The starting design is an antibody Fv that sits against the FZ domain of human Frizzled-5, a Wnt receptor.

Target sequence: SKAPVCQEITVPMCRGIGYNLTHMPNQFNHDTQDEAGLEVHQFWPLVEIQCSPDLRFFLCSMYTPICLPDYHKPLPPCRSVCERAKAGCSPLMRQYGFAWPERMSCDRLPVLGRDAEVLCMDY

Starting design: VH: EVQLVQSGAEVKKPGASVKVSCKASGYTFTSHYMHWVRQAPGQGLEWIGGIFPGFGYTFYRRKFQGRVTMTADTSTSTVYMELSSLRSEDTAVYYCARQELFRRYFLYWGQGTLVTVSS VL: DVQVTQSPSSLSASVGDRVTITCRSSESALNFFGKNDLSWYLHKPGKAPQLLIYEASKRASGVPDRFSGSGSGTDFTLTISSLQPEDFATYYCQQAKDLTSTFGQGTKVEIK

Predicted structure:
Amino acid sequence: SKAPVCQEITVPMCRGIGYNLTHMPNQFNHDTQDEAGLEVHQFWPLVEIQCSPDLRFFLCSMYTPICLPDYHKPLPPCRSVCERAKAGCSPLMRQYGFAWPERMSCDRLPVLGRDAEVLCMDY
Amino acid sequence: EVQLVQSGAEVKKPGASVKVSCKASGYTFTSHYMHWVRQAPGQGLEWIGGIFPGFGYTFYRRKFQGRVTMTADTSTSTVYMELSSLRSEDTAVYYCARQELFRRYFLYWGQGTLVTVSS
Amino acid sequence: DVQVTQSPSSLSASVGDRVTITCRSSESALNFFGKNDLSWYLHKPGKAPQLLIYEASKRASGVPDRFSGSGSGTDFTLTISSLQPEDFATYYCQQAKDLTSTFGQGTKVEIK
Repeated sequence: SKAPVCQEITVPMCRGIGYNLTHMPNQFNHDTQDEAGLEVHQFWPLVEIQCSPDLRFFLCSMYTPICLPDYHKPLPPCRSVCERAKAGCSPLMRQYGFAWPERMSCDRLPVLGRDAEVLCMDY
Repeated sequence: EVQLVQSGAEVKKPGASVKVSCKASGYTFTSHYMHWVRQAPGQGLEWIGGIFPGFGYTFYRRKFQGRVTMTADTSTSTVYMELSSLRSEDTAVYYCARQELFRRYFLYWGQGTLVTVSS
Repeated sequence: DVQVTQSPSSLSASVGDRVTITCRSSESALNFFGKNDLSWYLHKPGKAPQLLIYEASKRASGVPDRFSGSGSGTDFTLTISSLQPEDFATYYCQQAKDLTSTFGQGTKVEIK
């Protein structure tokens, strides 16, 4: 299998979130961090309104996934992080005519502690 | 009521710089992208770039990269656009425009600032 | 960079005429929420641009129902069903699927 090549996070929203390294492509098939940034920065007004304290971390864990040089398995956010972000922000998004995006569905994320061999991030 | 009030007209020589201000009121300044659009005489509207004042994030059309700098002062709710190395083709009316929350269109515009570049 | 082309570049019309302006974008305006980030503006000399249509087909508040928009993806149309004296202006479409924006070159609607 291929080990990801870790690179320093350059996406402005995702600097200082608790980890410094990411890999591309991400799950959304962005080949570069610049490409990921063009999409994730569209959420900046939602982050600034602070509809959920988990939103910025959740978005960054999806768009600039953590890369650990010595751990070659995926390390996604836990479902609980997604669910807290969705619960806080989805009502506001719906007021403006936007549903929670399918590509960010919480159902696809691991549940913390369900499988001892599957790790996920929960702050 | 949302208002965007821009600084007054400027006359500059080629090679100089100009800094245009846009003072915002009537909304939460740090939660909306602010954009700059210009119109040269006899030409259409041209998007220059934008800024997110809450974080100071800027992004510019490639054509202007290296000549334009956008800044924001949250204490005065004012954005600035500075364009350097001015040329005669930079003569235009410059508008600030507020991006609507979570939308990609501009409902509120400044009154425009005429910048004339002539020798 | 996205290219946006309007047609025609200008037209002459009389009050009461039906006017149709087209907008073609080199890249799709459809965003990942399934909405078209394509807007139409009216611009008169000495005034700031005025939003008419957003999301391809939705009228902005206070815009008369004689203005309508249609289209999806790369091809869009603005229609003025019965031209009024105040509608003689230049019209611009704007594609803004990402953080950047691109305006069409404009369509000048003149009195015949």

All structures and binding outcomes here come from computation, not experiment. Binder residues carry H: or L: for the heavy or light chain, target residues have no prefix, and numbering is sequential along each chain.

Aromatic side chains from CDR-H1 and CDR-H2 gather around the helical residues His41, Trp44 and Pro45. CDR-H3 reaches a hydrophobic patch around Leu46, Ile49, Leu92 and Tyr96. CDR-L1 covers Phe43 and the loop bearing Phe98, while CDR-L3 rests on His41 and Gln42. Each variant is compared with the template, the best design so far.

## Variant 1: H:Tyr33

H:Tyr33 rests on Pro45 and hydrogen-bonds to the His41 backbone. Is tyrosine 33 to phenylalanine an upgrade over the starting design?

No, it is a predicted sideways move, and tyrosine stays. The ring touches Trp44 and Pro45, but the hydrogen bond goes with the hydroxyl, and some CDR-L1 contacts also lapse. Ring packing may matter more here than the bond.

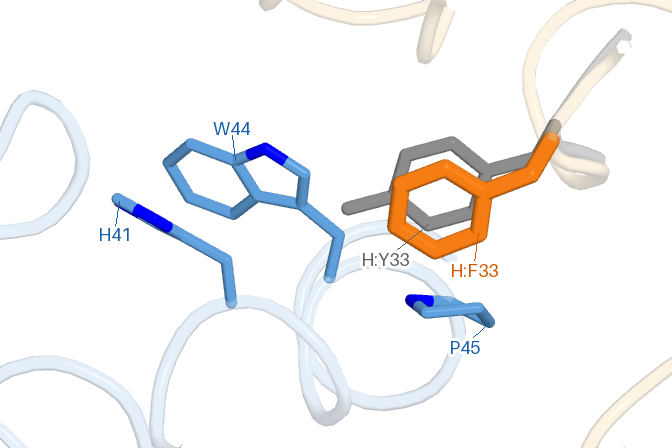
Tyrosine 33 (gray) to phenylalanine (orange) in the heavy chain, with the target's His41, Trp44 and Pro45 in blue. These views use one predicted model apiece and draw its polar contacts as dashes; the text goes by what most predictions agree on, which may be fewer bonds.

## Variant 2: L:Phe32

L:Phe32 lies against Glu39, Phe43, Pro101 and Arg103. Is phenylalanine 32 to isoleucine harmful or helpful to the complex?

Helpful, by prediction, and L:Ile32 enters the template. It keeps the same partners except Pro101. A smaller, branched side chain may fit this partly charged surface more comfortably, though the contacts alone do not explain the gain.

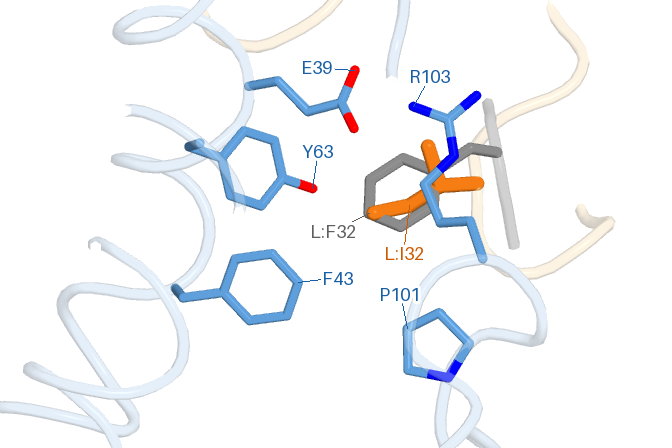
L:Phe32 to isoleucine, with Glu39, Phe43, Pro101 and Arg103.

## Variant 3: H:His32, H:Phe55 and L:Asp98

H:His32 has no lasting target contact, H:Phe55 touches Trp44, and L:Asp98 grazes Leu38 and Gln42. Would a colleague be right to expect poorer binding from histidine 32 to tyrosine, phenylalanine 55 to glutamine and aspartate 98 to asparagine together?

No, predicted binding is comparable, and the template stands. H:Tyr32 remains unengaged, H:Gln55 keeps Trp44 and hydrogen-bonds to Glu48, and L:Asn98 meets Leu38 and Glu39 while bonding to Gln42. Losses may offset these gains: H:Thr30 gives up a bond to Glu48, and H:Phe102 leaves Leu92 and Phe98.

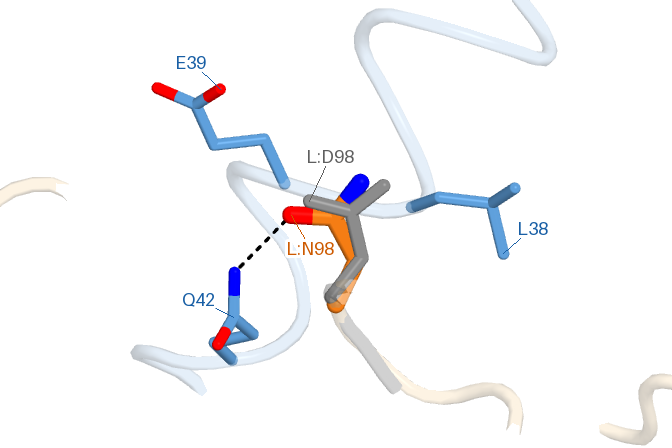
L:Asp98 to asparagine, with Leu38, Glu39 and Gln42.

## Variant 4: H:Phe55, H:Leu101 and H:Phe102

In the template, H:Phe55 touches Trp44, H:Leu101 meets Pro45 and Tyr96, and H:Phe102 spans Pro45, Leu46, Leu92, Tyr96 and Phe98. Does combining phenylalanine 55 to glutamine, leucine 101 to phenylalanine and phenylalanine 102 to leucine raise predicted binding?

It does, slightly, and all three swaps are kept. H:Phe101 covers Pro45, Ile49, Leu92 and Tyr96, while H:Leu102 touches Leu46 and Tyr96. H:Gln55 stays on Trp44 and bonds to Glu48 in place of H:Thr30. The ring may suit the hydrophobic patch better from its new position, but no single swap can be credited.

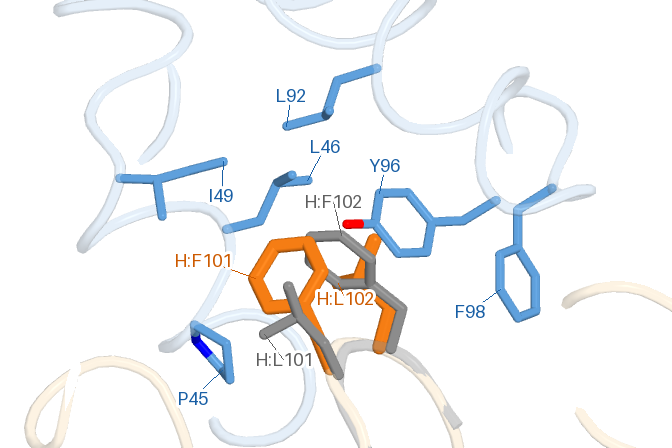
H:Leu101 to phenylalanine and H:Phe102 to leucine, with Pro45, Leu46, Ile49, Leu92, Tyr96 and Phe98.

## Variant 5: L:Leu99

L:Leu99 rests on His41 and Gln42. Is leucine 99 to phenylalanine an upgrade over the template?

No, the modelled move is sideways, so leucine remains. The ring finds the same partners, suggesting that extra bulk has little to gain here. Among shifts elsewhere, H:Tyr57 loses a hydrogen bond to His41.

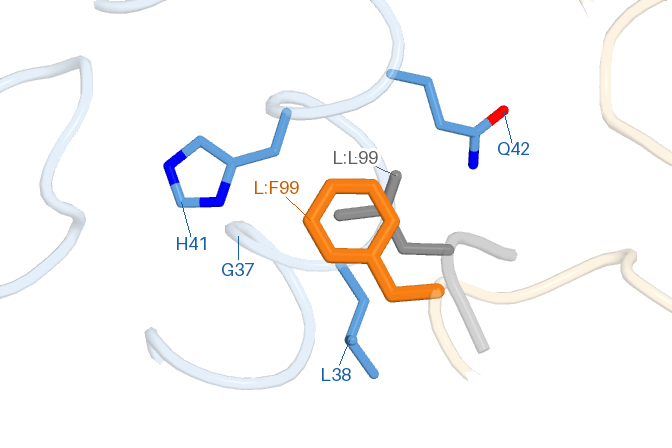
L:Leu99 to phenylalanine, with Leu38, His41 and Gln42.

## Variant 6: H:Ser31 and H:Arg104

H:Ser31 only brushes Pro45 and Glu48, while H:Arg104 lies against Gln42 and hydrogen-bonds to it. Is serine 31 to isoleucine, with arginine 104 to glutamine, harmful or helpful?

Slightly helpful in the prediction, and both join the template. H:Ile31 settles against Glu48, and H:Gln104 preserves the Gln42 bond. Either added packing or a shorter, neutral bonding partner could be responsible.

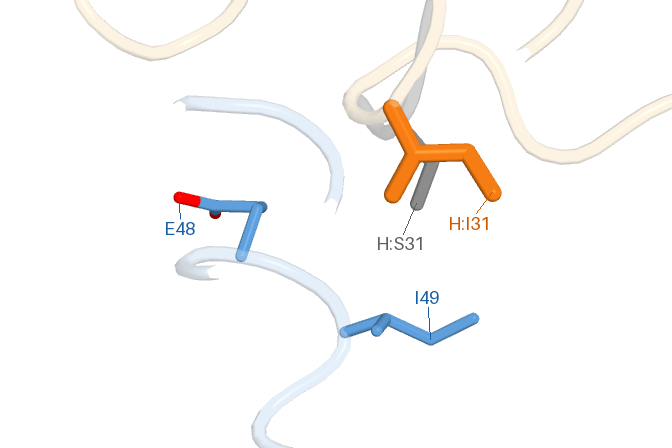
H:Ser31 to isoleucine, with Glu48 and Ile49.

## Variant 7: H:Arg103

H:Arg103 hydrogen-bonds to the Tyr96 backbone and leans on Phe98. Is it true or false that arginine 103 to glycine weakens binding?

False: predicted binding is slightly stronger, and glycine is carried forward. It scarcely reaches Phe98, but neighboring H:Leu102 now touches Met93. Shedding a long, charged side chain may let the loop settle, outweighing the lost bond.

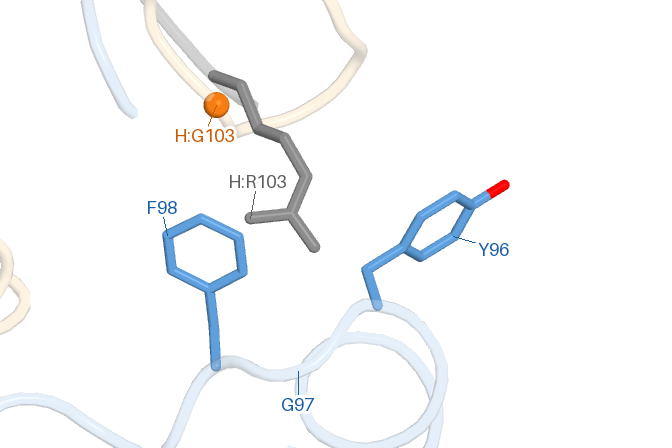
H:Arg103 to glycine, with Tyr96, Gly97 and Phe98.

## Variant 8: H:Gln55, H:Leu102 and L:Asp98

H:Gln55 touches Trp44 and bonds to Glu48, H:Leu102 meets Leu46, Met93 and Phe98, and L:Asp98 skims Leu38 and Gln42. Does combining glutamine 55 to phenylalanine, leucine 102 to phenylalanine and aspartate 98 to glycine raise binding?

It doesn't; it lowers predicted binding and is set aside. H:Phe55 touches Trp44 and Glu48 without the hydrogen bond, H:Ile31 loses Glu48, and L:Gly98 remains marginal. H:Phe102 adds Phe43 and Tyr96, so wider contact need not mean a better fit. Adjacent rings may crowd CDR-H3, though the swaps' effects cannot be separated.

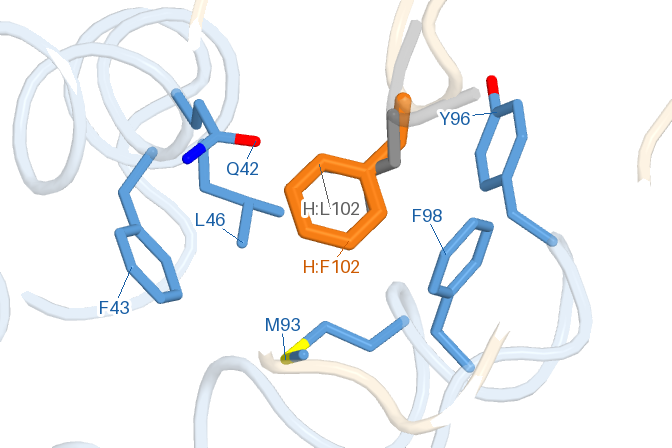
H:Leu102 to phenylalanine, with Phe43, Leu46, Met93, Tyr96 and Phe98.

## Variant 9: L:Lys97

L:Lys97 only just reaches Gln42. Is lysine 97 to asparagine an upgrade?

No, it is computed to be a sideways step and is not kept. Asparagine makes no lasting target contact, so this side chain is probably too peripheral to matter much.

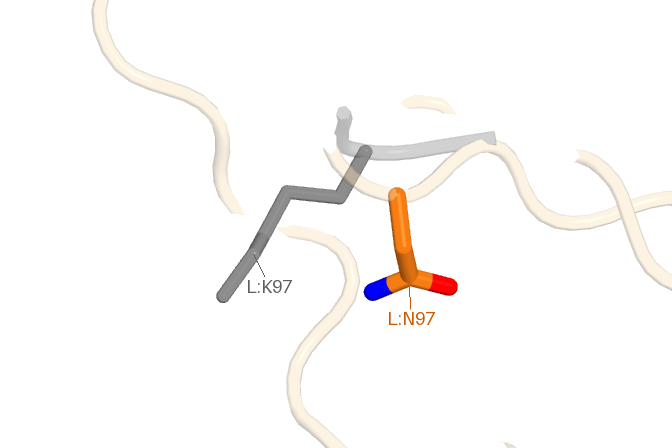
L:Lys97 to asparagine, with no target residue near enough to draw.

## Variant 10: L:Lys35

L:Lys35 hydrogen-bonds to the Gly97 backbone and lies along Phe98. Does lysine 35 to isoleucine harm or help the complex?

Neither; the prediction is roughly neutral, and lysine stays. Isoleucine keeps Phe98 but cannot form the bond, which may be worth little if water competes for it.

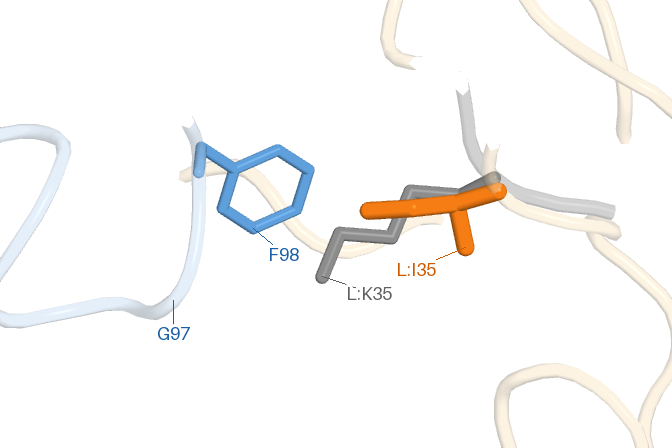
L:Lys35 to isoleucine, with Gly97 and Phe98.

## Variant 11: L:Leu99

L:Leu99 still sits against His41 and Gln42. Would a colleague be right to expect poorer binding from leucine 99 to serine?

No, modelled binding is comparable, and the template is unchanged. Serine merely grazes Gln42, and H:Tyr33 loses Pro45. With both serine and phenylalanine tolerated, size seems unimportant here.

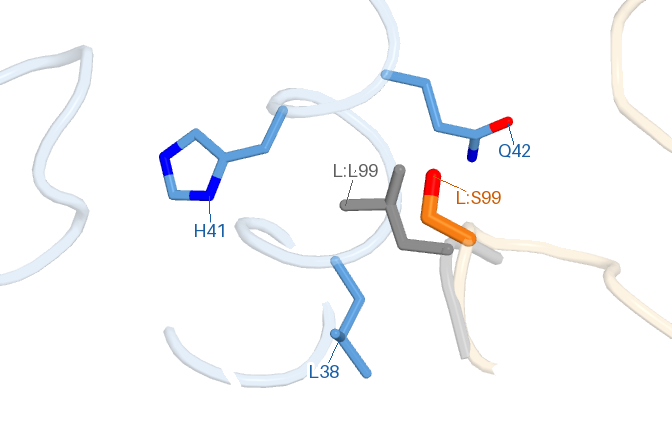
L:Leu99 to serine, with Leu38, His41 and Gln42.

## Variant 12: H:Gln55

H:Gln55 rests on Trp44 and hydrogen-bonds to Glu48. Does glutamine 55 to glutamate raise binding?

It doesn't; predicted binding is flat, and glutamine remains. Glutamate keeps Trp44 but trades the bond for a like charge near Glu48. Solvent may soften the expected repulsion.

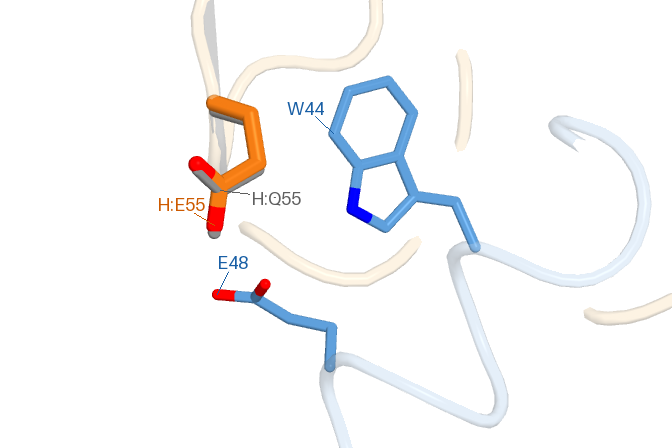
H:Gln55 to glutamate, with Trp44 and Glu48.

## Variant 13: H:Gln55

With H:Gln55 still engaging Trp44 and Glu48, is glutamine 55 to lysine an upgrade?

No, it is a predicted sideways move and is left out. Lysine keeps Trp44 and forms a salt bridge with Glu48, while H:Leu102 loses Leu46 and Met93. Since neutral, negative and positive side chains fare alike, charge here probably has little net effect.

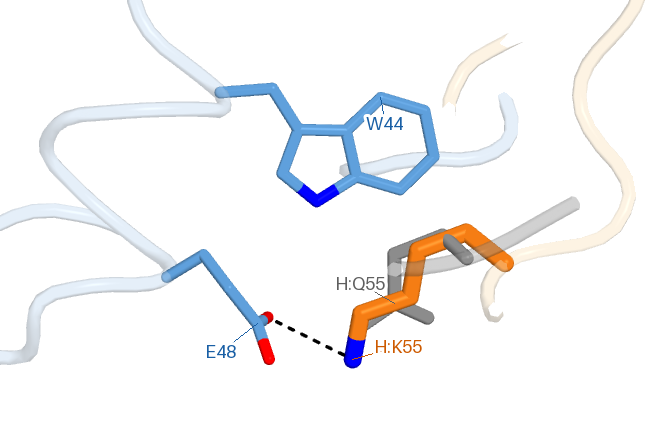
H:Gln55 to lysine, with Trp44 and Glu48.

## Variant 14: H:Phe101

H:Phe101 now covers Pro45, Leu46, Ile49, Leu92 and Tyr96. Is phenylalanine 101 to isoleucine harmful or helpful?

Neither, as computed, and phenylalanine stays. Isoleucine retains only Pro45 and Tyr96, which suggests that hydrophobic contact with these residues supplies much of what the position offers.

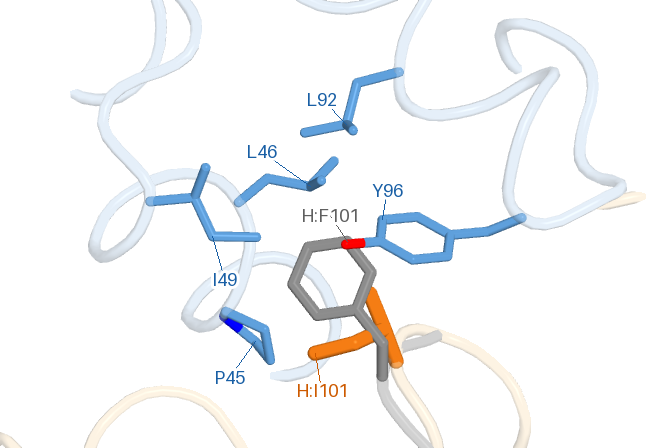
H:Phe101 to isoleucine, with Pro45, Leu46, Ile49, Leu92 and Tyr96.

## Variant 15: H:Phe52

H:Phe52 lies across Trp44, Pro45 and Glu48. Is it true or false that phenylalanine 52 to leucine weakens binding?

False: expected binding is similar, and the template holds. Leucine keeps only Trp44, but H:Gln55 now presses against Glu48, perhaps compensating in part.

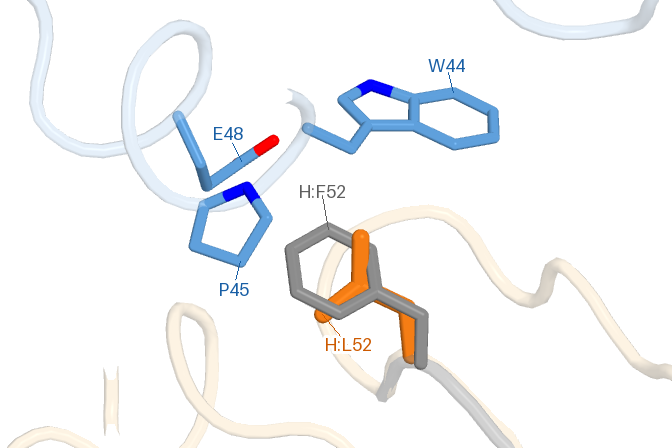
H:Phe52 to leucine, with Trp44, Pro45 and Glu48.

## Variant 16: H:Phe101

H:Phe101 occupies the patch formed by Pro45, Leu46, Ile49, Leu92 and Tyr96. Does phenylalanine 101 to tryptophan raise binding?

It doesn't; predicted binding falls slightly, and the swap is dropped. Tryptophan keeps those partners and adds a hydrogen bond to the Pro45 backbone. However, H:Leu102 loses Leu46 and L:Ile32 loses the target's Arg103, so the larger ring may disturb packing elsewhere.

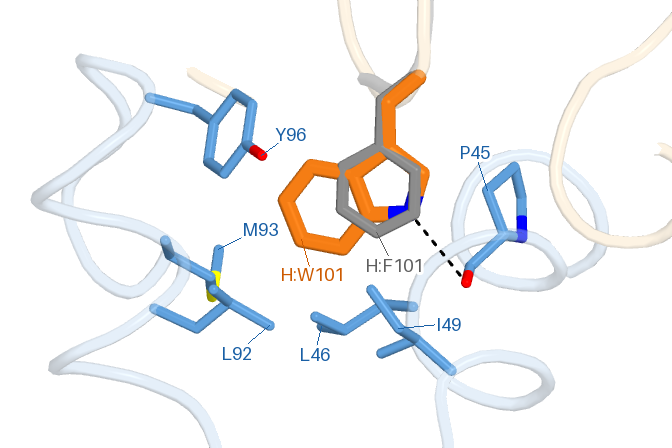
H:Phe101 to tryptophan, with Pro45, Leu46, Ile49, Leu92 and Tyr96.

## Variant 17: H:Ile31

H:Ile31 touches Glu48 and Ile49 in the template. Is isoleucine 31 to valine an upgrade?

No, the prediction is level, and isoleucine is retained. Valine reaches the same residues, so isoleucine's extra carbon appears dispensable. Elsewhere, the L:Lys97 backbone gains a hydrogen bond to Gln42.

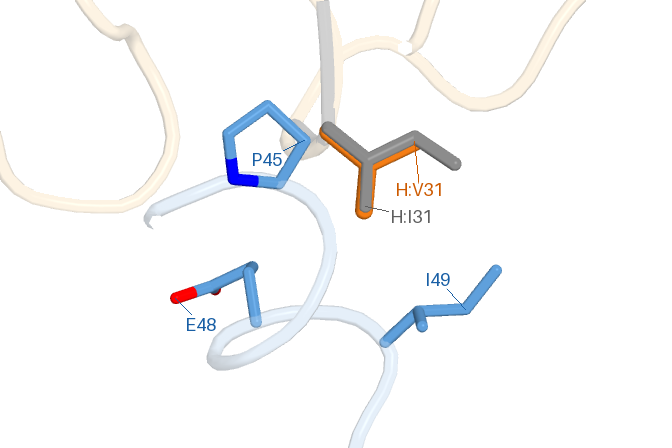
H:Ile31 to valine, with Pro45, Glu48 and Ile49.

## Variant 18: H:Gly103 and L:Ile32

H:Gly103 hardly meets Phe98, while L:Ile32 touches the target's Glu39, Phe43 and Arg103. Is glycine 103 to histidine, with isoleucine 32 to proline, harmful or helpful?

Neither; the pair is modelled as roughly neutral and is not adopted. H:His103 bonds to the Tyr96 backbone and rests on Phe98, whereas L:Pro32 keeps only Glu39. A gain and a loss may cancel, but neither swap is tested alone.

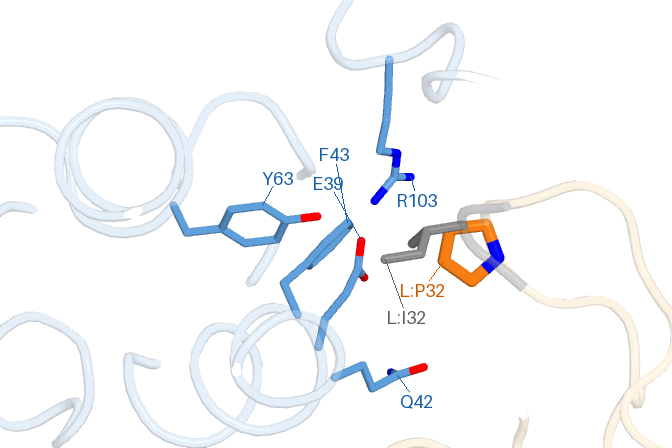
L:Ile32 to proline, with Glu39, Phe43 and Arg103.

## What the target favors

The best design overall is variant 7, which also carries the swaps from variants 2, 4 and 6. It is predicted to bind far better than the start, and its interface is modelled with confidence.

Final design: VH: EVQLVQSGAEVKKPGASVKVSCKASGYTFTIHYMHWVRQAPGQGLEWIGGIFPGQGYTFYRRKFQGRVTMTADTSTSTVYMELSSLRSEDTAVYYCARQEFLGQYFLYWGQGTLVTVSS VL: DVQVTQSPSSLSASVGDRVTITCRSSESALNIFGKNDLSWYLHKPGKAPQLLIYEASKRASGVPDRFSGSGSGTDFTLTISSLQPEDFATYYCQQAKDLTSTFGQGTKVEIK

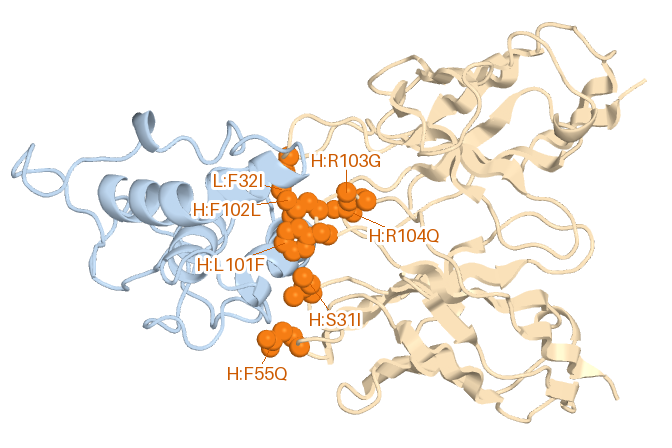
The whole final complex, with the target pale blue, the binder pale orange and side chains that differ from the start as orange spheres.

The predictions favor hydrophobic side chains of moderate size on the patch around Leu46 and Tyr96, supplied by H:Phe101 and H:Leu102, with isoleucine tolerated at H:101. Next to them, glycine is slightly preferred to arginine at H:103. Near Phe43, isoleucine is preferred to phenylalanine at L:32, the clearest gain from a single swap. L:Phe33 covers Phe43, Met93, Phe98 and Pro101, though it is never varied.

Around His41, Trp44 and Pro45, the modelled interface rests on H:Tyr33, H:Phe52 and the untested H:Tyr57, and the first two accept conservative hydrophobic swaps. A branched hydrophobic residue at H:31 and a glutamine bonding to Gln42 at H:104 are favored as a pair. H:55 keeps its Trp44 contact whatever its charge, while L:35, L:97 and L:99 tolerate the swaps tried.

The predictions argue against tryptophan at H:101, and against combining phenylalanines at H:55 and H:102 with glycine at L:98. They also give little reason to chase an extra hydrogen bond or salt bridge at the expense of packing on the hydrophobic patch.